A nanobody against a Flavobacteriales cytidine deaminase

Our target is a cytidine deaminase from Flavobacteriales, an enzyme of the family that converts cytidine to uridine.

Target sequence: MIQRIERSFHLEEWRADELPPSDLELLQSAHNACQSAYSPYSKFNVGSSVRLASGTIVAGSNQENSAYPSGLCAERVAFFAAGAQHPDDPIVAAAVVTDSTMPVLDFSPCGGCRQVMLETEDRQGAPIRFLMQTGASNVLVSANVSQFLPLSFKLPAHRNP

The site is a largely helical surface near the start of the chain, flanked by short stretches of strand and loop. Facing it is a nanobody of 121 residues.

Starting design: QVQLQESGGGLVQAGGSLRLSCAASRSLSSFFKMNWYRQPPGMQRELVATIDFFGIIEYADSVKGRFTISRDRARNTVYLQMNSLKPEDTGVYYCNAVLVIPGQNRLAEYWGQGTQVTVSS

Folding the sequences together gives this model.
């Protein structure tokens, strides 16, 4: 007997001028962070920002390295900085953007960033609203970050938190 | 707070050109939108041109093809280049800036004092 398991996820697509001001602040911070990207190898600037429950915003940008595996994406720069600087202040929303024009559906977190964000969300026990934008595109919004990994890696002790 | 200072208005013959400037007291990267409005004699203020943080530009139908909004981030200045001016373009031109109030999920608007543009026939 064959049993099929289906998972679905839903993204919203918003015009930027339809977003609440808190989302606009997050996107603006992420776009400003592109200015500090270190991207001599790809010439591709990515910015990310997280908003903490306190209202604090922590930003990050991609930091490339000539040994490519030693680089770090914008999302992980922002998430790790938030965790290191504000360990008791949960992340409630995050954004990732580029200043390059490209289809926003082709611009999403890499697998490593998805795993980091999912574990952060699981550890907090509360969803992280996630925004994606390329240049002046419409904004893709996910209600949580776990949707980006329909099946995820978890250690046995964390399987049913 | 935010201060906006317009300049570049004046008297010009129909068909002529003017360039308006709006100098902002803080970095343009802090604004969500920068707008030009105008108030013709005896009429309500109307939107002329918008440039938002993301680079999206919009114009009123009455000025499309004749006016160009632009910005210079190094000088914290927004411009309105006005070509092929008509008598109906006469009015007081205002700079307007919109920003997100940090941490308050609210927008704030700031206005300049305005600069007079008069187009004679």
């Amino acid at each position: 007997m064959i049993q099929r398991i289906e998972r679905s996820f839903h993204l919203e697509e918003w015009r930027a001028d339809e977003l609440p001001p808190s989302d606009l602040e997050l996107l603006q911070s992420a776009h400003n962070a592109c200015q500090s990207a270190y991207s001599p190898y790809s010439k591709f600037n990515v910015g990310s920002s997280v908003r903490l429950a306190s209202g604090t915003i922590v930003a990050g940008s991609n930091q490339e390295n000539s040994a490519y595996p030693s680089g770090l994406c914008a999302e992980r720069v922002a998430f790790f900085a938030a965790g290191a600087q504000h360990p008791d202040d949960p992340i409630v929303a995050a954004a990732v953007v580029t200043d390059s024009t490209m289809p926003v559906l082709d611009f999403s977190p890499c697998g490593g960033c998805r795993q980091v964000m999912l574990e952060t969300e699981d550890r907090q026990g509360a969803p992280i609203r996630f925004l994606m934008q390329t240049g002046a595109s419409n904004v893709l919004v996910s209600a949580n970050v776990s949707q980006f990994l329909p099946l995820s890696f978890k250690l046995p002790a964390h399987r049913n938190p | 707070q935010v201060q906006l200072q317009e300049s570049g208005g004046g008297l010009v013959q129909a068909g002529g050109s003017l360039r308006l400037s709006c100098a902002a007291s803080r970095s343009l990267s802090s604004f969500f939108k920068m707008n030009w409005y105008r108030q013709p004699p005896g009429m309500q203020r109307e939107l002329v041109a918008t440039i938002d943080f993301f680079g999206i530009i919009e114009y009123a139908d009455s000025v499309k093809g004749r006016f160009t909004i632009s910005r210079d981030r190094a000088r914290n200045t927004v411009y309105l280049q006005m070509n092929s001016l008509k008598p109906e373009d006469t009015g007081v031109y205002y700079c307007n800036a919109v920003l997100v109030i940090p941490g308050q999920n609210r927008l704030a608007e700031y206005w300049g004092q305005g600069t007079q543009v008069t187009v004679s026939s």

Residues are numbered sequentially along each chain, without an antibody numbering scheme. Every structure here is a prediction, and every effect on binding is computed from those structures rather than measured.

At the outset, the nanobody's CDR1 loop lies against the target's Leu24 and Gln28, CDR2 sits around His31 and Ala136, and CDR3 covers Pro21, Ser22 and Glu25. Each round mutates the working design, the best so far, and is compared with it.

We begin with valine in place of Pro102, in CDR3, which is predicted to weaken binding. The proline only grazes the target's Glu25, yet the valine variant cannot be placed on the target with confidence. Proline may matter for the shape of the loop. We keep it.

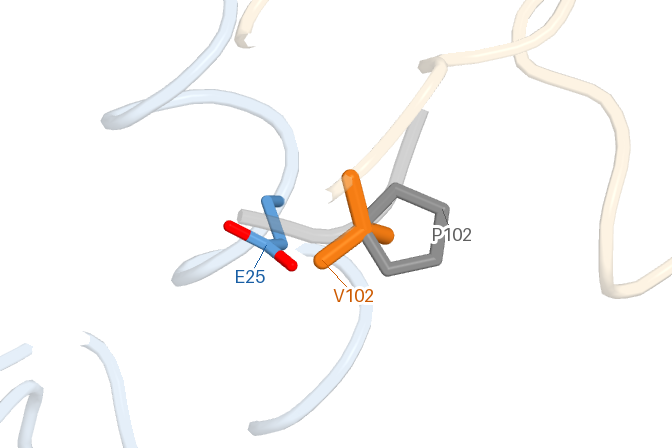
Valine in place of Pro102 near the target's Glu25, with the old side chain gray, the new one orange and target residues blue. Dashes in these pictures mark polar contacts in a single prediction; the text goes by what most predictions agree on, which may be fewer bonds.

Arginine in place of Ser29, in CDR1, is predicted to be beneficial. Serine offers just a backbone hydrogen bond to the target's Gln28. Arginine keeps that, hydrogen-bonds to Asn32, and lies against Asn32 and Gln35. A long hydrogen-bond donor seems to suit these amides, enough to outweigh the nanobody's Ile56 leaving Ala136 and its Glu58 approaching the like-charged Asp17. Arg29 joins the working design.

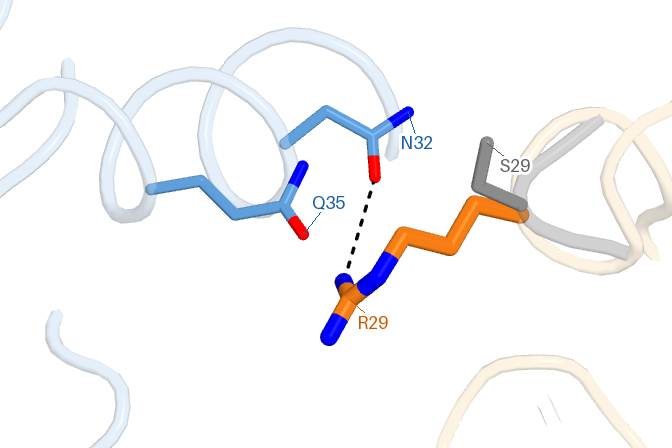
Arginine in place of Ser29, with the target's Asn32 and Gln35.

Next is tyrosine in place of Phe53, in CDR2, and it is predicted to be strongly deleterious. Phenylalanine rests against the target's Gln28, His31 and Asn32, while the tyrosine variant has no reliable pose. Perhaps the added hydroxyl cannot be accommodated with the loop arranged as it is here. Phenylalanine stays.

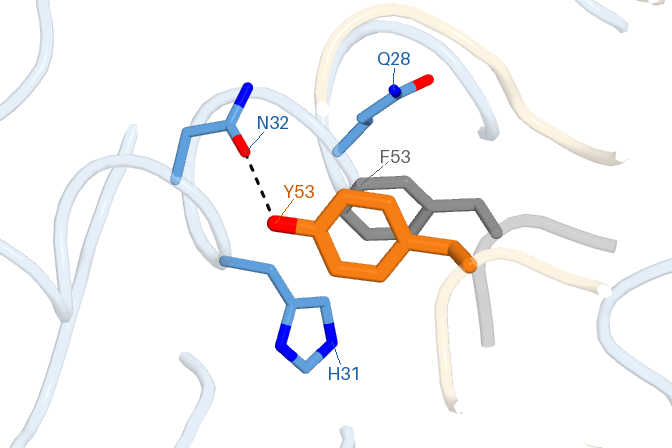
Tyrosine in place of Phe53, with the target's Gln28, His31 and Asn32.

Next door, isoleucine in place of Phe54 is predicted to be neutral. The ring touches the target's Ala16, Leu27, His31, Gln133 and Ala136, and the smaller isoleucine retains only His31. The nanobody's Arg29 and Phe53 also give up contacts with Asn32. There may be compensation, since Phe53 picks up Leu27, Ile56 regains Ala136, and Glu58 moves away from Asp17. We leave the working design alone.

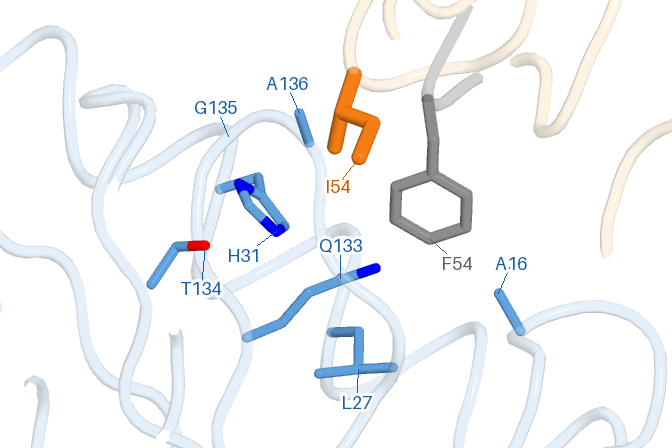
Isoleucine in place of Phe54, with target residues including Leu27, His31 and Ala136.

Aspartate in place of Ser30, in CDR1, is likewise predicted to be neutral. Either side chain merely brushes the target's Gln28, so the new charge seems to have little to act on. Serine remains.

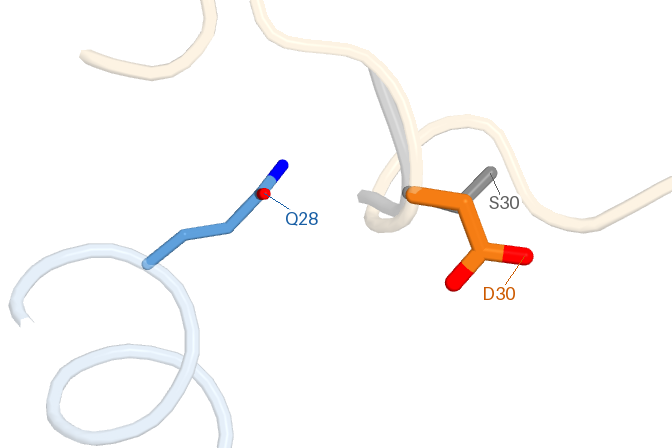
Aspartate in place of Ser30, beside the target's Gln28.

With proline in place of Val100, in CDR3, predicted binding is essentially unchanged. Valine packs against the target's Pro21 and Glu25, and proline against Glu25 alone. Elsewhere, the nanobody's Phe54 trades Ala16 for Gly135, Asn105 leaves Pro21, and Glu58 withdraws from Asp17. These shifts apparently cancel, and we keep valine.

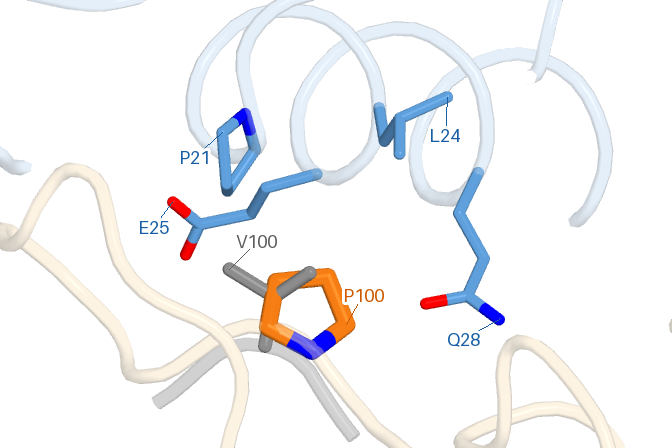
Proline in place of Val100, with the target's Pro21, Leu24, Glu25 and Gln28.

Now we combine aspartate in place of Ser30 with arginine in place of Gly103, and the pair is predicted to strengthen binding. Asp30 again hardly meets the target. Gly103, in CDR3, has a backbone hydrogen bond to the target's Glu25, whereas arginine reaches a new patch, lying on Gly55 and hydrogen-bonding to Thr56 and the backbone of Ser54. Since the aspartate alone made no difference, the arginine is the likely source of the gain. Both mutations go forward.

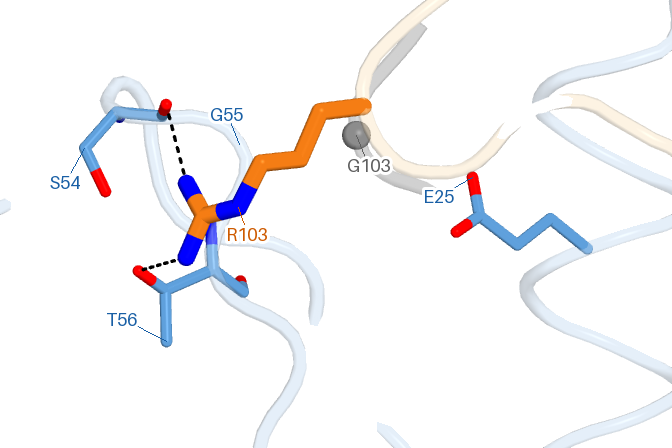
Arginine in place of Gly103, with the target's Glu25, Ser54, Gly55 and Thr56.

Serine in place of Arg29, together with serine in place of Arg106, is predicted to be deleterious. Arg29 by now hydrogen-bonds to both Asn32 and Gln35 of the target, and serine only skims Gln28 and Asn32. Position 106, in CDR3, stays at the fringe of Pro21 either way, and the nanobody's Phe32 gains a contact with Asp17. The loss at 29 is the likelier cause, given the earlier round there, though the change at 106 may contribute. Both arginines stay.

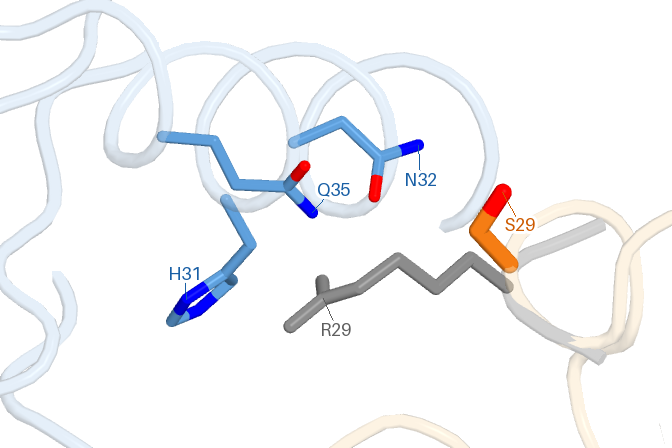
Serine in place of Arg29, with the target's His31, Asn32 and Gln35.

Leucine in place of Arg103 is predicted to weaken binding. It still touches the target's Gly55, but its hydrocarbon side chain cannot hydrogen-bond to Ser54 or Thr56. That suggests this patch rewards polar contacts beyond simple bulk, and we retain arginine.

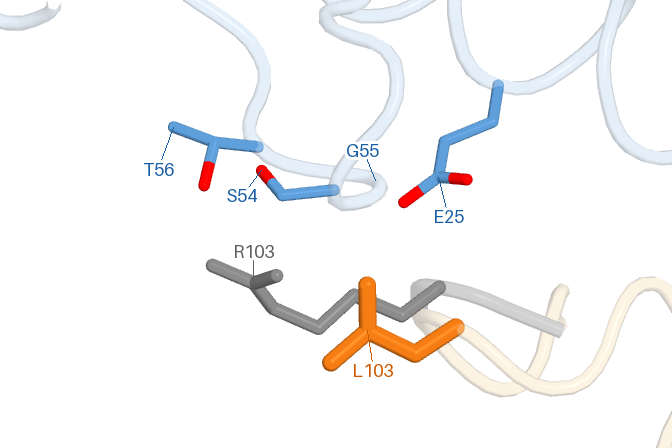
Leucine in place of Arg103, with the target's Glu25, Ser54, Gly55 and Thr56.

Then come leucine in place of Phe54, isoleucine in place of Pro102, lysine in place of Arg103 and proline in place of Arg106. Together they are predicted to weaken binding severely, and no dependable complex emerges. The set disturbs Phe54's packing around the target's His31, Arg103's hydrogen bonds, and the proline pattern that may shape CDR3. We cannot single out a cause, and none is kept.

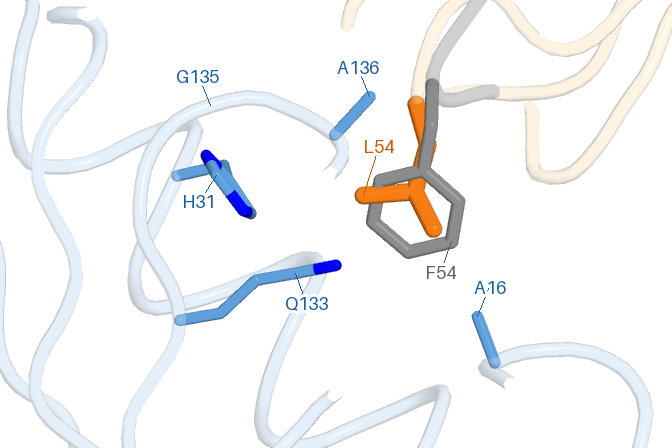
Leucine in place of Phe54, with the target's Ala16, His31, Gln133, Gly135 and Ala136.

Leucine in place of Arg29, paired with threonine in place of Val100, is predicted to be highly deleterious. The pose becomes uncertain, so we can reason only from the old contacts. Leucine cannot supply arginine's hydrogen bonds to the target's Asn32 and Gln35, and threonine adds a hydroxyl where valine packs against Pro21 and Glu25. Either could matter, and both are dropped.

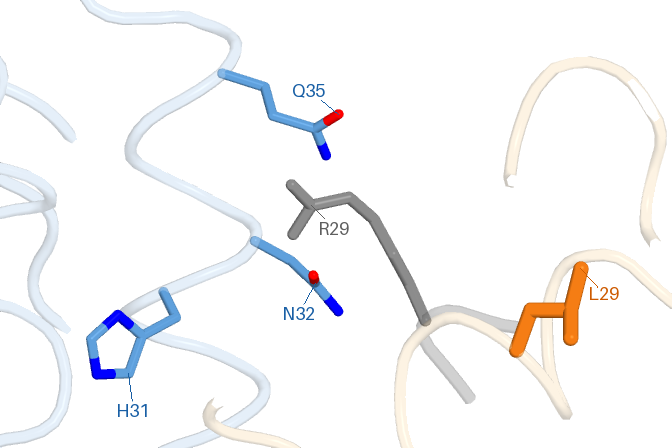
Leucine in place of Arg29, overlaid on the earlier design's pose, with the target's His31, Asn32 and Gln35.

Tyrosine in place of Phe32, in CDR1, is predicted to strengthen binding. Both rings rest on the target's Leu24, which the nanobody's Phe54 now touches as well. The hydroxyl shows no hydrogen bond here, so the contacts explain little of the gain. Tyr32 enters the working design.

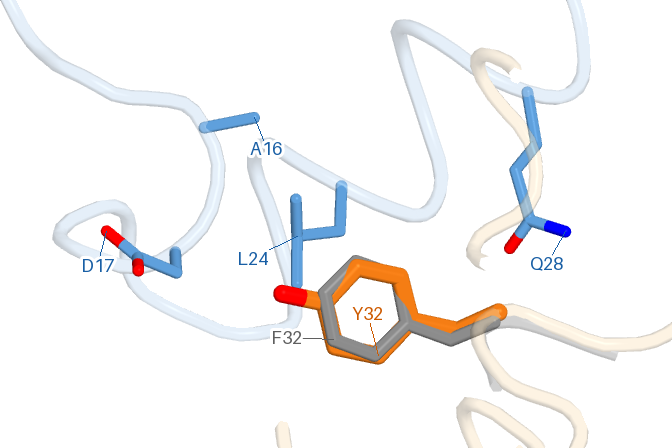
Tyrosine in place of Phe32, with the target's Ala16, Asp17, Leu24 and Gln28.

We now take tyrosine in place of Phe53, isoleucine in place of Phe54, isoleucine in place of Val98 and valine in place of Ile101. This set is predicted to be beneficial. The ring at 53 leaves the target's Gln28 and Asn32, packs against Ala16 and His31, and hydrogen-bonds to Gln133. Ile54 gives up Ala16, Leu24 and Leu27, settling against His31, Gln133, Gly135 and Ala136. In CDR3, position 98 makes no lasting contact and 101 only grazes Glu25.

CDR1 adjusts too. Arg29 loses a hydrogen bond to Asn32, but it and Asp30 gain backbone hydrogen bonds to Gln28, and Tyr32 bonds to the backbone of Asp17. The nanobody's Glu58 also moves clear of Asp17. Recall that Tyr53 fared badly beside Phe54, and Ile54 alone was neutral. Plausibly the smaller neighbor makes room for tyrosine, although other residues have changed too. All four mutations go forward.

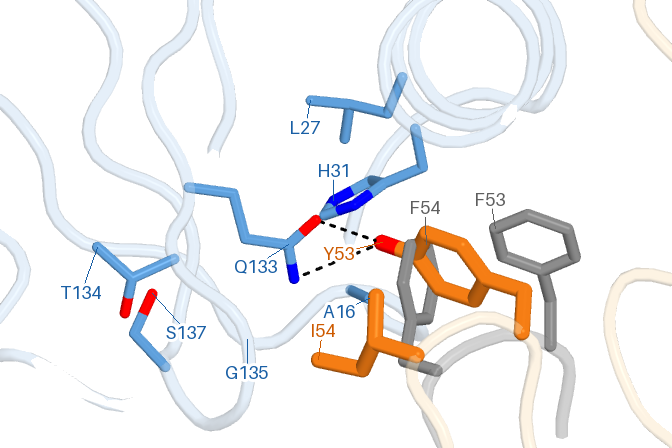
Isoleucine in place of Phe54 and tyrosine in place of Phe53, with target residues including Ala16, His31, Gln133 and Gly135.

Threonine in place of Ile54 is predicted to be deleterious. It holds on to the target's His31 but loses Gln133, Gly135 and Ala136. The nanobody's Tyr53 slips from Ala16 toward Gln28, and Tyr32 gains a backbone hydrogen bond to Gln28. Threonine is probably too small and polar to fill this space, so isoleucine stays.

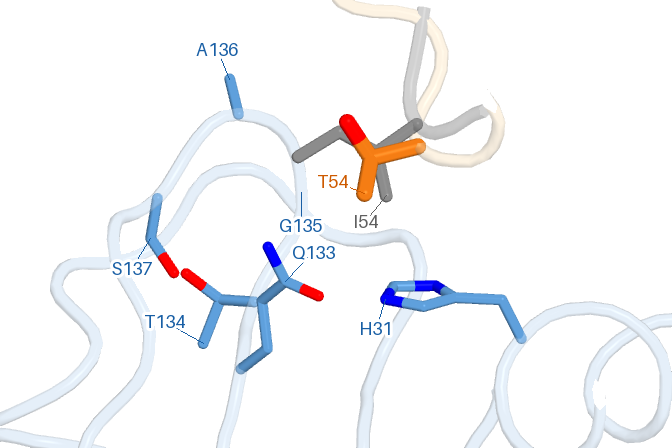
Threonine in place of Ile54, with the target's His31 and the stretch from Gln133 to Ser137.

Glutamate in place of Tyr53, serine in place of Arg103, threonine in place of Arg106 and alanine in place of Leu107 are together predicted to weaken binding sharply. No trustworthy pose is found. The set removes the ring against the target's His31, the side chain reaching Thr56, and the leucine on Pro21. We cannot apportion the blame, and none is adopted.

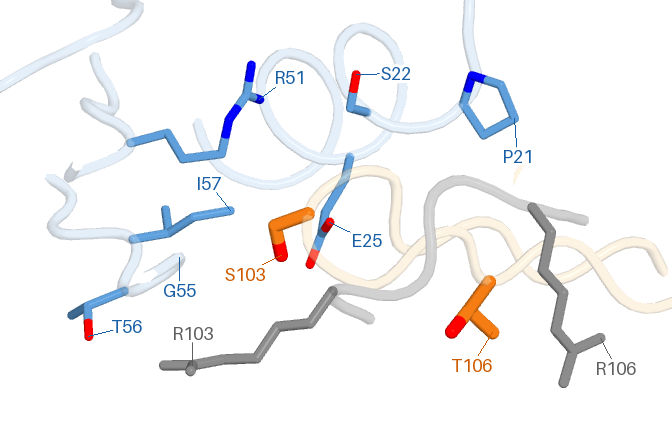
Serine in place of Arg103 and threonine in place of Arg106, overlaid on the earlier design's pose, with target residues including Pro21, Glu25 and Thr56.

The best design is therefore the working design that carries Arg29, Asp30, Tyr32, Tyr53, Ile54, Ile98, Val101 and Arg103. It is predicted to bind far better than the start, with a confidently modelled interface.

Final design: QVQLQESGGGLVQAGGSLRLSCAASRSLRDFYKMNWYRQPPGMQRELVATIDYIGIIEYADSVKGRFTISRDRARNTVYLQMNSLKPEDTGVYYCNAILVVPRQNRLAEYWGQGTQVTVSS

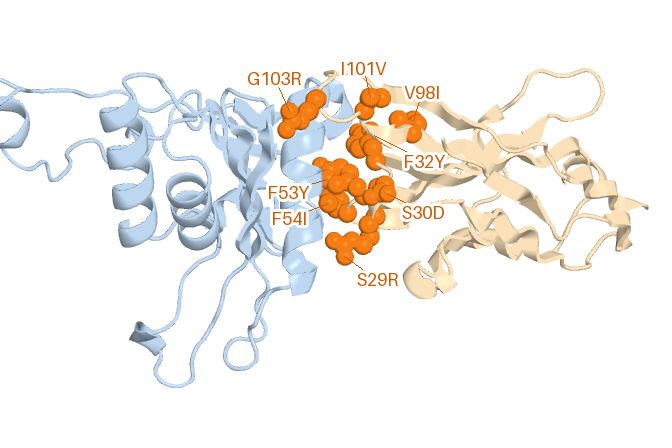
The whole final complex, with the target pale blue, the nanobody pale orange, and side chains that differ from the start as orange spheres.

So what does this target want? The predictions favor long hydrogen-bond donors at the edges of the site: arginine at nanobody position 29 for the target's Asn32 and Gln35, and at 103 for the patch around Thr56. Between them, they favor tyrosine at 32 over Leu24, an aromatic ring at 53 against His31, and a sizeable hydrophobic residue at 54 toward Ala136. Positions 53 and 54 are best chosen together, since tyrosine at 53 is favored only in a design that also has isoleucine at 54. In CDR3, Val100, Asn105 and Leu107 cover the target's Pro21, Ser22 and Glu25, while position 30 in CDR1 tolerates serine or aspartate.

The predictions argue against short or purely hydrophobic replacements for the arginines at 29 and 103, against threonine at 54, and against replacing Pro102, even though it scarcely touches the target.